# Antibody variants against an RNase H-like domain

The target is the reverse transcriptase RNase H-like domain-containing protein from Austropuccinia psidii MF-1.

Target sequence: MKKIKYSLTNAPLLLIPDWKLPFKLYIDACDEGLGAALHQVQIVTEKPYEGPICFISRQIKPTGARYGASQMECLCLFWALEKLHYYLDGSMFEVITDFNALKSLLNMNTPNRQMLRWLISIQEYRGNMIIVHKAENIHKNSDGLSR

Starting antibody Fv, numbered sequentially along each chain: VH: QVQLPESGPRLVKPSETLSLTCSVSGESVSSPFIYWTWIRQHPGKGLEWIGNIRYRSSANYSPSLKTRLTISIDTSKNQFYLRLNSATAADTAVYYCARKKFVFLDDGRTDLVIDVWGQGTTVTVSS VL: DIVMTQSPLSLPVTPGEPASISCRSSQSLVDSDGLILLDWYLQKPGQSPQLLIYLASNRFSGVPDRFSGSGSGTYFTLKISRVEAEDVGVYYCMQNDDYSATFGQGTKVEIK

This is the structural model for those sequences.
Amino acid sequence: MKKIKYSLTNAPLLLIPDWKLPFKLYIDACDEGLGAALHQVQIVTEKPYEGPICFISRQIKPTGARYGASQMECLCLFWALEKLHYYLDGSMFEVITDFNALKSLLNMNTPNRQMLRWLISIQEYRGNMIIVHKAENIHKNSDGLSR
Amino acid sequence: QVQLPESGPRLVKPSETLSLTCSVSGESVSSPFIYWTWIRQHPGKGLEWIGNIRYRSSANYSPSLKTRLTISIDTSKNQFYLRLNSATAADTAVYYCARKKFVFLDDGRTDLVIDVWGQGTTVTVSS
Amino acid sequence: DIVMTQSPLSLPVTPGEPASISCRSSQSLVDSDGLILLDWYLQKPGQSPQLLIYLASNRFSGVPDRFSGSGSGTYFTLKISRVEAEDVGVYYCMQNDDYSATFGQGTKVEIK
């Protein structure tokens, strides 16, 4: 059951985490906020089922210089890892993002102090974390088909 | 709820090593988002920052104590430690462990604050 | 090294009246992102310190709105608009960066 369709038709049934299985962490950032969903694929009634463990969100009120898209997605990942550390510490997981710039995090020439903070902490998960880019064109096609 | 009880010998002889344990409950010491901190308070005086450590990082030490000081983490026991070599009477104090943690500001900036303190443990260095 | 200097060191108060404590740093506490790295703590008698104010002016969760902080650069003020009996104790300012901290000497607030 897809996350969007599940949310529109039913209250989400949250899974209890299976600590032996990997997680999926979906992140999404924009100028107005940050969002993340923690999922897992478990065997339910003898079939694989992907379901949510929890959802987190945060509103951002930019009042001065705004972060660019890469900085906002980096902040979103940092924030999500911090909020969900209880689940992710010692676990394998995928980070699913529609943002490609996470690969450039290691090559920043002049990161500000905030970016450096975030990157240092994110890097502690590199051995456990796989960043997966979702194709942006798939989302646009899905939006058109929903008409 | 996070709690940080300190433990260790209450009396230490001069020249010996002062060793304290902070037992962390309600949170993992293996967090890359937390600076596990030691602070002390001498009798009738104010607070003095001693040092901190973040999981898988080098510790940071007060310059006045750096040559005698070791701070370390044990993830299997969920504890962090203070070792202060060559203790003197000047090391007599109440020792606190504390948590330094990120706060997220409404504009997307982050800061670090010391938001949780242990109860403190008194260590006396005396013959 | 940064030196933090509080004034006064002792502050007798009457309940219901305002109180003000100042803190000076030997160098600016404004970082490159515009954050003011100055925190205030209260240590009530027989208790561990507790955070009151961070980033010079932000009240920590659960702190009453009679507490306010202000200042930037090298001079900072903590104000209590109407002192209550439970506000007695020692107040500390602290310079706070990612890797270190320095406390002021403390200001003992007590009932006259």
């Amino acid at each position: 059951m897809k996350k969007i369709k599940y949310s529109l038709t039913n209250a989400p049934l949250l899974l209890i985490p299976d600590w032996k299985l990997p997680f999926k962490l979906y992140i999404d950032a924009c100028d107005e906020g940050l969002g993340a969903a923690l999922h897992q694929v478990q065997i339910v009634t003898e079939k694989p089922y992907e379901g949510p463990i929890c959802f987190i969100s945060r509103q951002i009120k930019p009042t001065g210089a705004r972060y660019g898209a890469s900085q906002m997605e980096c902040l979103c990942l940092f924030w999500a890892l911090e909020k969900l550390h209880y689940y992710l510490d010692g676990s394998m997981f995928e980070v699913i993002t529609d943002f490609n710039a996470l690969k450039s995090l290691l090559n920043m020439n002049t990161p500000n102090r905030q970016m450096l903070r975030w990157l240092i902490s994110i890097q502690e998960y590199r051995g456990n974390m796989i960043i997966v880019h979702k194709a942006e064109n798939i989302h646009k096609n899905s939006d058109g088909l929903s008409r | 709820q996070v709690q940080l009880p300190e433990s260790g010998p209450r009396l230490v002889k001069p020249s010996e090593t002062l060793s304290l344990t902070c037992s962390v409950s309600g949170e993992s010491v293996s967090s890359p988002f937390i600076y596990w901190t030691w602070i002390r308070q001498h009798p009738g005086k104010g607070l003095e920052w001693i040092g901190n450590i973040r999981y898988r990082s080098s510790a940071n030490y007060s310059p006045s104590l750096k040559t005698r000081l070791t701070i370390s983490i044990d993830t299997s026991k969920n504890q962090f430690y203070l070792r202060l070599n060559s203790a003197t009477a000047a090391d007599t104090a109440v020792y606190y462990c504390a948590r330094k943690k990120f706060v997220f500001l409404d504009d997307g900036r982050t800061d670090l604050v010391i938001d949780v303190w242990g109860q403190g443990t008194t260590v006396t260095v005396s013959s | 090294d940064i030196v933090m200097t509080q004034s006064p060191l002792s502050l007798p108060v009457t309940p219901g009246e305002p109180a003000s404590i100042s803190c000076r740093s030997s160098q600016s506490l404004v970082d490159s992102d515009g954050l003011i790295l100055l925190d205030w703590y209260l240590q009530k008698p027989g208790q561990s310190p507790q955070l009151l104010i961070y980033l010079a002016s932000n009240r920590f969760s659960g702190v009453p709105d009679r507490f306010s902080g202000s200042g930037s650069g090298t001079y900072f003020t903590l104000k209590i608009s109407r002192v209550e009996a439970e506000d007695v104790g020692v107040y500390y300012c602290m310079q706070n960066d990612d890797y270190s901290a320095t406390f002021g000497q403390g200001t003992k607030v007590e009932i006259k």

All structures and binding effects described here are computed predictions, not measurements.

## The heavy-chain loops

Problem: Heavy Phe33 nestles among target Phe78, Leu81, Glu82, His85, Ser121 and Tyr125, while heavy Gly108 grazes target Leu75 and its surroundings. What happens with asparagine in place of Phe33 and phenylalanine in place of Gly108?

Solution: The variant ranks far worse and docks differently. Phe108 reaches target Arg58, Ile60, Tyr67 and Leu75, but Asn33 leaves the helical patch. Losing an aromatic anchor is a plausible cause, though neither substitution is isolated.

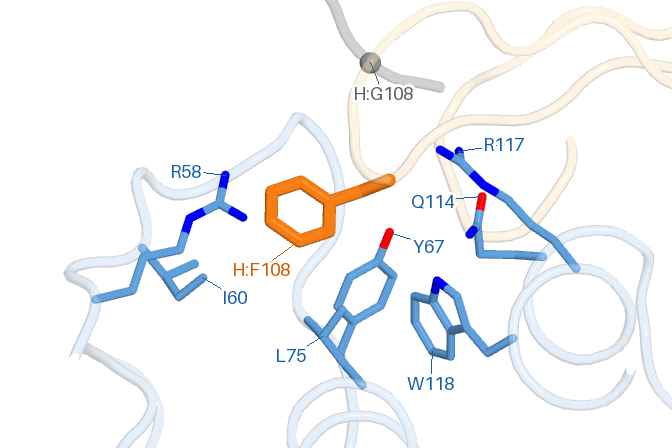
Phenylalanine in place of heavy Gly108 near target Ile60, Tyr67 and Leu75, with the old binder overlaid on the new pose (old side chain gray, new orange, target blue). Throughout, dashed lines are the polar contacts of just the one model drawn; the discussion ignores those that don't recur across predictions.

Problem: Heavy Tyr55 only brushes target Glu124. Does histidine in place of Tyr55 matter?

Solution: It is predicted to be harmless but no help. His55 is equally peripheral, which probably explains the tolerance.

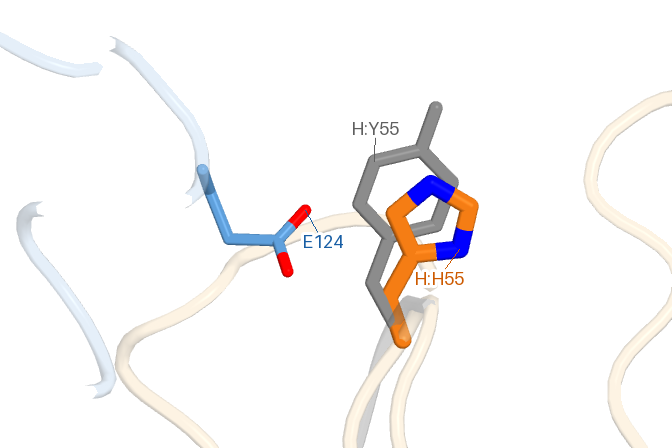
Histidine in place of heavy Tyr55, with target Glu124.

Problem: Heavy Asp107 skims target Ile60, Lys61 and Thr63. How does tryptophan in place of Asp107 fare?

Solution: Far worse. Trp107 packs and hydrogen-bonds with target Thr63, but light Asp33 loses its packing on target Gln114. A bulky ring here may disturb the loop's fit.

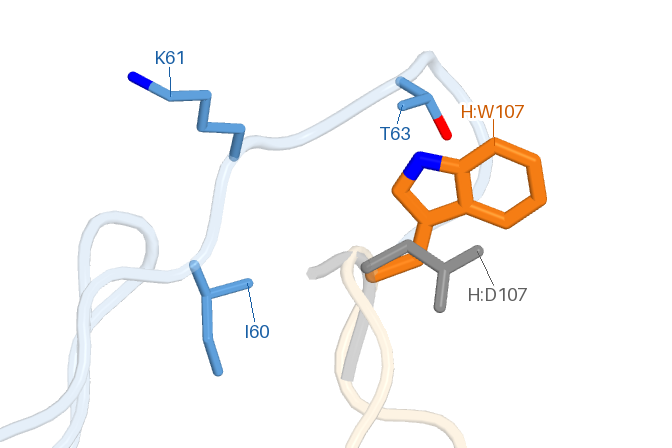
Tryptophan in place of heavy Asp107, with target Ile60, Lys61 and Thr63.

Problem: Heavy Leu105 makes a backbone hydrogen bond to target Arg58. What about tyrosine in place of Leu105?

Solution: It ranks worse. That bond survives and contacts form elsewhere, but heavy Phe104 stops packing on target Arg58, and heavy Thr110 on target Trp118. The ring seems to unsettle nearby residues without adding contacts of its own.

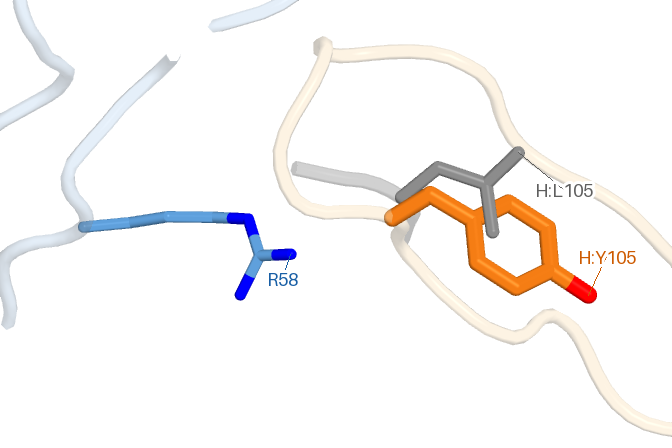
Tyrosine in place of heavy Leu105, with target Arg58.

Problem: Heavy Arg56 rests on target Glu124, and heavy Phe104 lies against target Arg58, Phe78, Trp79, Glu82 and Lys83. What follows from asparagine in place of Arg56 and valine in place of Phe104?

Solution: The variant ranks far worse, and no reliable binding mode emerges. Valine is probably too small for this aromatic site, though Asn56 may share the blame.

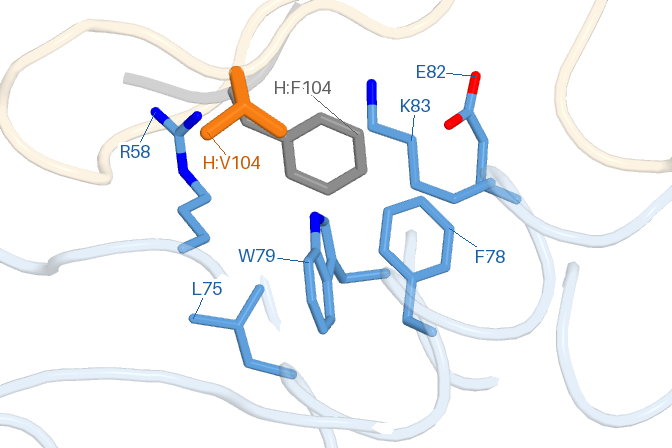
Valine in place of heavy Phe104, overlaid on the earlier pose near target Arg58, Phe78, Trp79 and Glu82.

Problem: Heavy Phe104 occupies that same site, and heavy Arg109 leans on target Gln114. What about tyrosine in place of Phe104 and asparagine in place of Arg109?

Solution: The pair ranks better and becomes the current lead. Tyr104 keeps most of the ring packing, reaches target Leu75 and hydrogen-bonds to target Glu82, while Asn109 hydrogen-bonds to target Tyr67. Tyrosine plausibly suits a greasy site edged by an acid, but either substitution could be responsible.

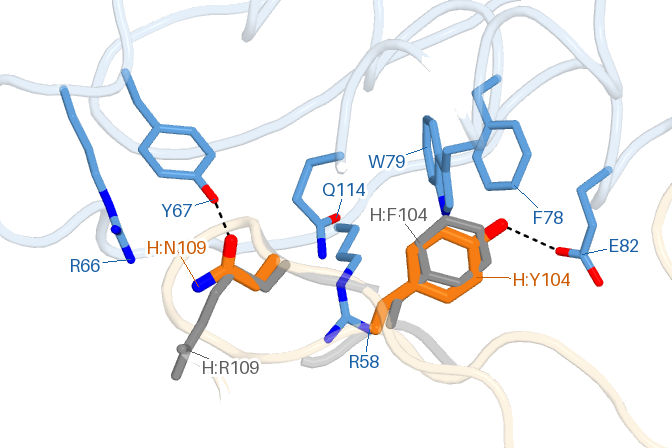
Tyrosine in place of heavy Phe104 and asparagine in place of heavy Arg109, with target Tyr67, Phe78, Trp79, Glu82 and Gln114.

## Light CDR1 and the heavy-chain contacts

Problem: Light Asp31 forms a salt bridge with target Arg113. What does glutamate in place of Asp31 do?

Solution: It is predicted to be helpful and joins the current lead. The bridge persists, and light Asp33 gains a salt bridge to target Arg113 and a hydrogen bond to target Gln114. The longer acid may let the loop settle closer to this basic patch.

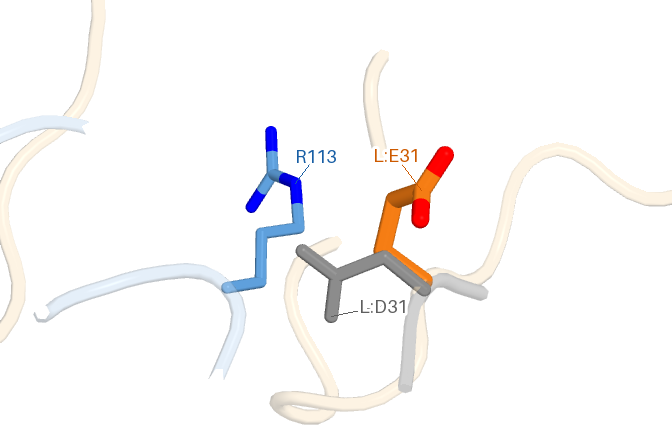
Glutamate in place of light Asp31, with target Arg113.

Problem: Heavy Asp107 now grazes target Ile60 and Tyr67, and light Glu31 pairs with target Arg113. How do tyrosine in place of Asp107 and arginine in place of Glu31 fare?

Solution: Together they rank far worse. Tyr107 makes only glancing contact, Arg31 sits near the like-charged target Arg117, and both light Glu31's and Asp33's bridges to target Arg113 vanish. Charge reversal probably hurts, and so may another ring at heavy 107.

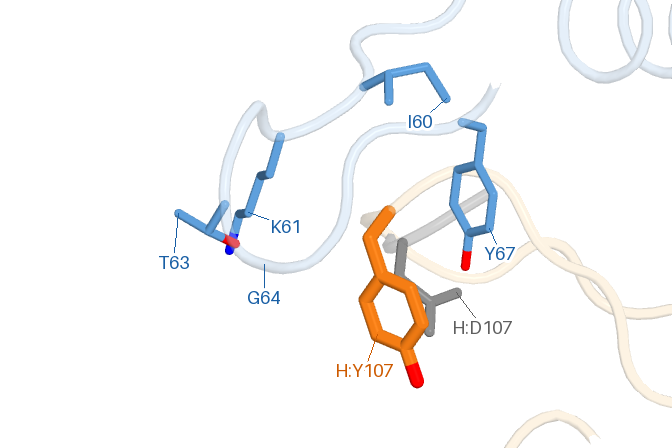
Tyrosine in place of heavy Asp107, with target Ile60, Lys61, Thr63 and Tyr67.

Problem: Heavy Phe33 covers the patch around target Phe78, Leu81 and Tyr125, while light Leu35 brushes target Arg113 and Gln114. What about serine in place of Phe33 and lysine in place of Leu35?

Solution: The prediction is strongly harmful. Ser33 hydrogen-bonds to target Ser121 but packs only against target Phe78, and Lys35 hardly engages. As with asparagine, a small polar residue seems unable to replace the ring, though lysine's share is unknown.

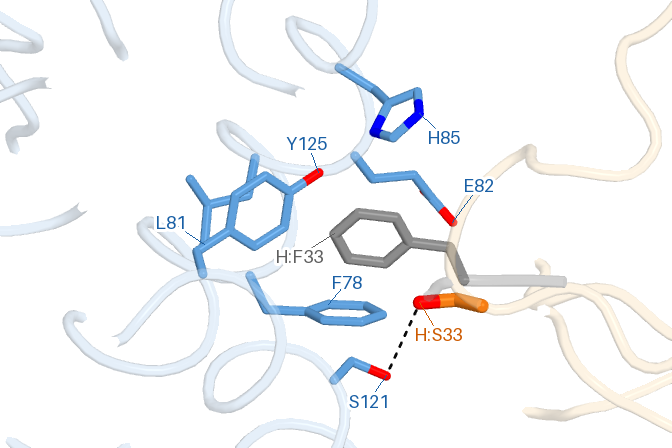
Serine in place of heavy Phe33, with target Phe78, Leu81, Ser121 and Tyr125.

Problem: Heavy Ser30 bonds through its backbone to target His85, and heavy Asn109 contacts target Tyr67 and Gln114. What changes with asparagine in place of Ser30 and arginine in place of Asn109?

Solution: The ranking hardly moves, so the current lead stays. Asn30 keeps the backbone bond, and Arg109 bonds to target Tyr67 through its own backbone. This hints that heavy Tyr104 supplied more of the earlier gain than Asn109.

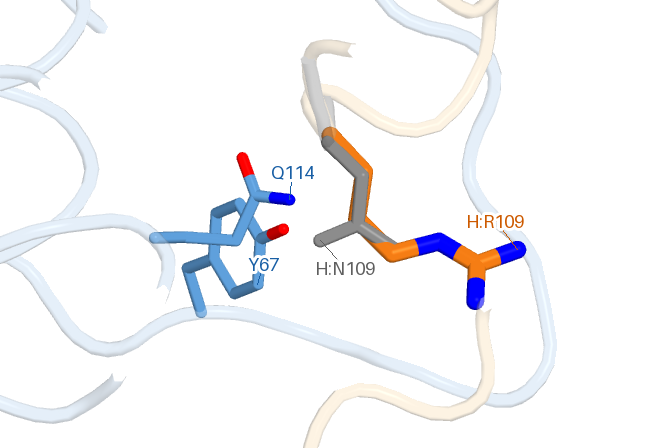
Arginine in place of heavy Asn109, with target Tyr67 and Gln114.

Problem: Heavy Thr110 hydrogen-bonds to target Gln114, Arg117 and Trp118, and light Leu37 touches target Arg113. What comes of phenylalanine in place of Thr110 and glutamate in place of Leu37?

Solution: The variant ranks far worse. Phe110 packs broadly, reaching target Leu75 and Phe78, and Glu37 forms salt bridges with target Arg113 and Arg117. However, threonine's side-chain hydrogen bonds disappear and heavy Tyr104 leaves target Leu75. These losses may outweigh the gains, though the substitutions cannot be separated.

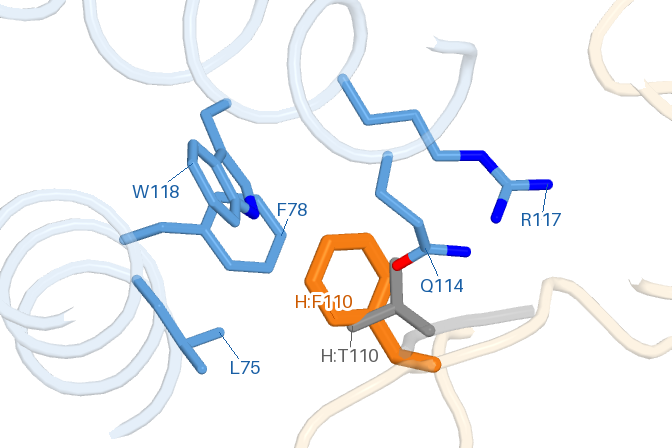
Phenylalanine in place of heavy Thr110, with target Leu75, Phe78, Gln114, Arg117 and Trp118.

Problem: Heavy Arg56 now only skims target Glu124, while heavy Thr110 holds its hydrogen-bond network. How about tyrosine in place of Arg56 and methionine in place of Thr110?

Solution: This pair also ranks far worse. Tyr56 finds no stable partner. Met110 packs against target Phe78, Arg117 and Trp118 but keeps only the backbone bonds. Both variants at heavy 110 suggest a need for a small hydroxyl side chain, although each carries a second substitution.

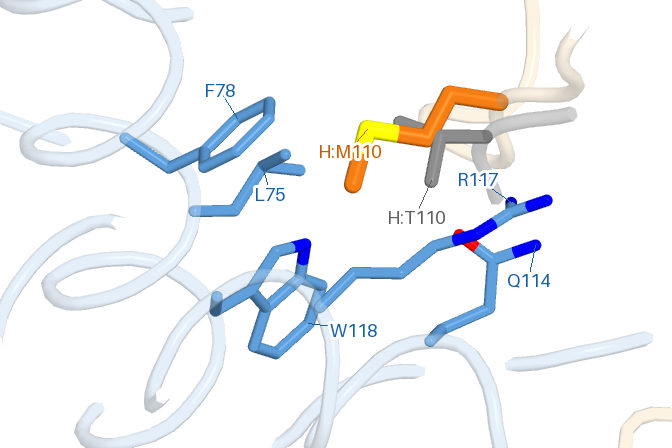
Methionine in place of heavy Thr110, with target Phe78, Gln114, Arg117 and Trp118.

## Heavy CDR3 and the rim

Problem: Heavy Phe102 lies against target Phe78 and Arg117, and heavy Gly108 grazes target Leu75 and Trp118. What happens with threonine in place of Phe102 and phenylalanine in place of Gly108?

Solution: The variant ranks better and takes over as the current lead. Thr102 still touches target Phe78. Phe108 settles among target Asp31, Leu34, Ile60, Tyr67, Met72 and Leu75, with a backbone bond to target Gln71. Filling this largely hydrophobic pocket probably helps, though Thr102 may contribute. Phe108's earlier poor showing may therefore reflect the accompanying loss of heavy Phe33.

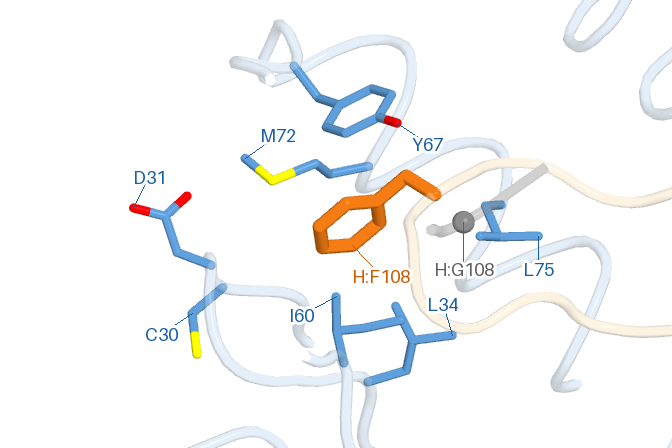
Phenylalanine in place of heavy Gly108, with target Leu34, Ile60, Tyr67, Met72 and Leu75.

Problem: Heavy Phe108 fills that pocket, and light Leu35 sits loosely by target Arg113 and Gln114. What about leucine in place of Phe108 and glutamate in place of Leu35?

Solution: The pair is predicted to be harmful. Glu35 gains a salt bridge to target Arg113, but Leu108 no longer packs against target Asp31, Leu34 or Met72. Poorer filling of the pocket is a likely, though unisolated, cause.

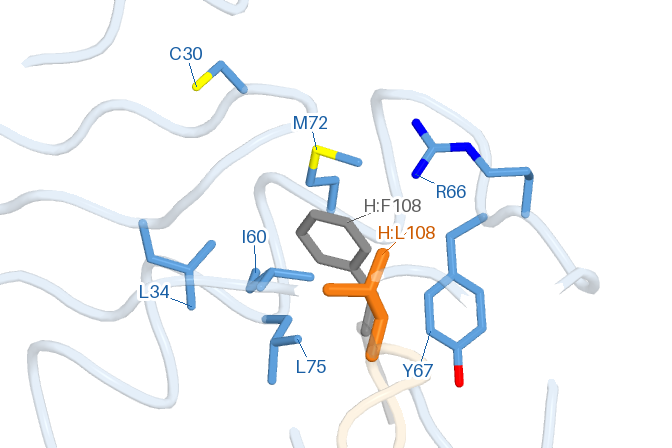
Leucine in place of heavy Phe108, with target Leu34, Ile60, Tyr67, Met72 and Leu75.

Problem: Heavy Leu105 bonds through its backbone to target Arg58, and light Leu35 remains at the edge near target Gln114. How do tyrosine in place of Leu105 and phenylalanine in place of Leu35 fare?

Solution: They rank far worse. Phe35 packs against target Gln114, but Tyr105 loses steady contact, and the backbone bonds to target Arg58 shift from heavy 104 and 105 to 106 and 107. Tyrosine again appears to disturb the loop, perhaps compounded by Phe35.

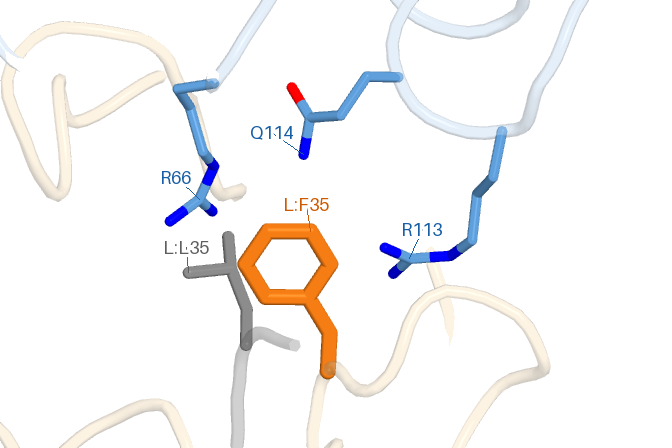
Phenylalanine in place of light Leu35, with target Arg66, Arg113 and Gln114.

Problem: Heavy Ser30 now brushes target His85 and Asp89, and light Leu37 rests on target Arg113. What do asparagine in place of Ser30 and isoleucine in place of Leu37 do?

Solution: The ranking is essentially unchanged, and neither is kept. Both new residues touch the target only lightly, so these rim positions probably tolerate conservative changes.

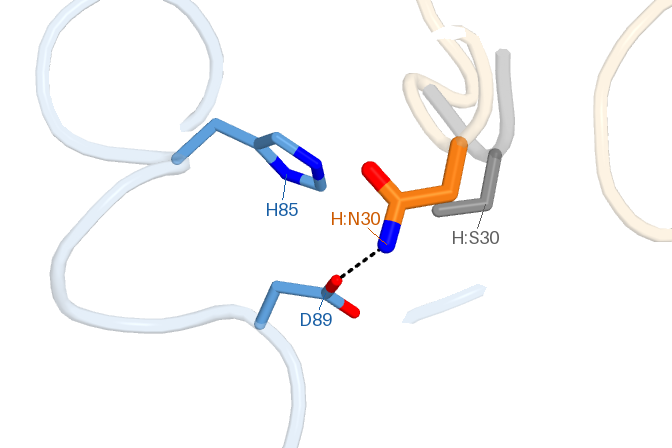
Asparagine in place of heavy Ser30, with target His85 and Asp89.

## What this target wants

The best design carries heavy Thr102, Tyr104, Phe108 and Asn109, plus light Glu31. It ranks far better than the start, with a confidently predicted interface.

Final sequence: VH: QVQLPESGPRLVKPSETLSLTCSVSGESVSSPFIYWTWIRQHPGKGLEWIGNIRYRSSANYSPSLKTRLTISIDTSKNQFYLRLNSATAADTAVYYCARKKTVYLDDFNTDLVIDVWGQGTTVTVSS VL: DIVMTQSPLSLPVTPGEPASISCRSSQSLVESDGLILLDWYLQKPGQSPQLLIYLASNRFSGVPDRFSGSGSGTYFTLKISRVEAEDVGVYYCMQNDDYSATFGQGTKVEIK

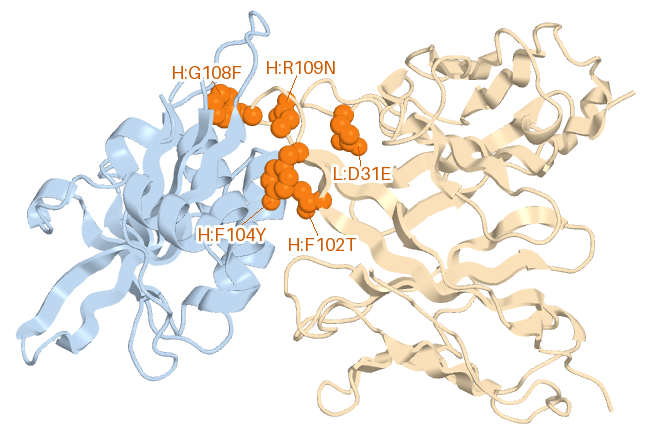
The final complex, with the target pale blue, the binder pale orange and side chains that differ from the start as orange spheres.

The predictions favor aromatic anchors in the heavy chain: Phe33 against target Phe78, Leu81 and Tyr125; Tyr104 beside target Trp79 and Glu82; and Phe108 in the pocket around target Leu34, Met72 and Leu75. They also favor a small hydroxyl side chain at heavy 110 for target Gln114, Arg117 and Trp118, and acids at light 31, 33 and 98 facing the basic patch around target Arg113. Heavy 30, 55 and 109 appear more permissive.

They disfavor shrinking the anchors, placing rings at heavy 105 or 107, putting bulky hydrophobic residues at heavy 110, and facing the target's arginines with positive charge, although much of this evidence comes from paired substitutions.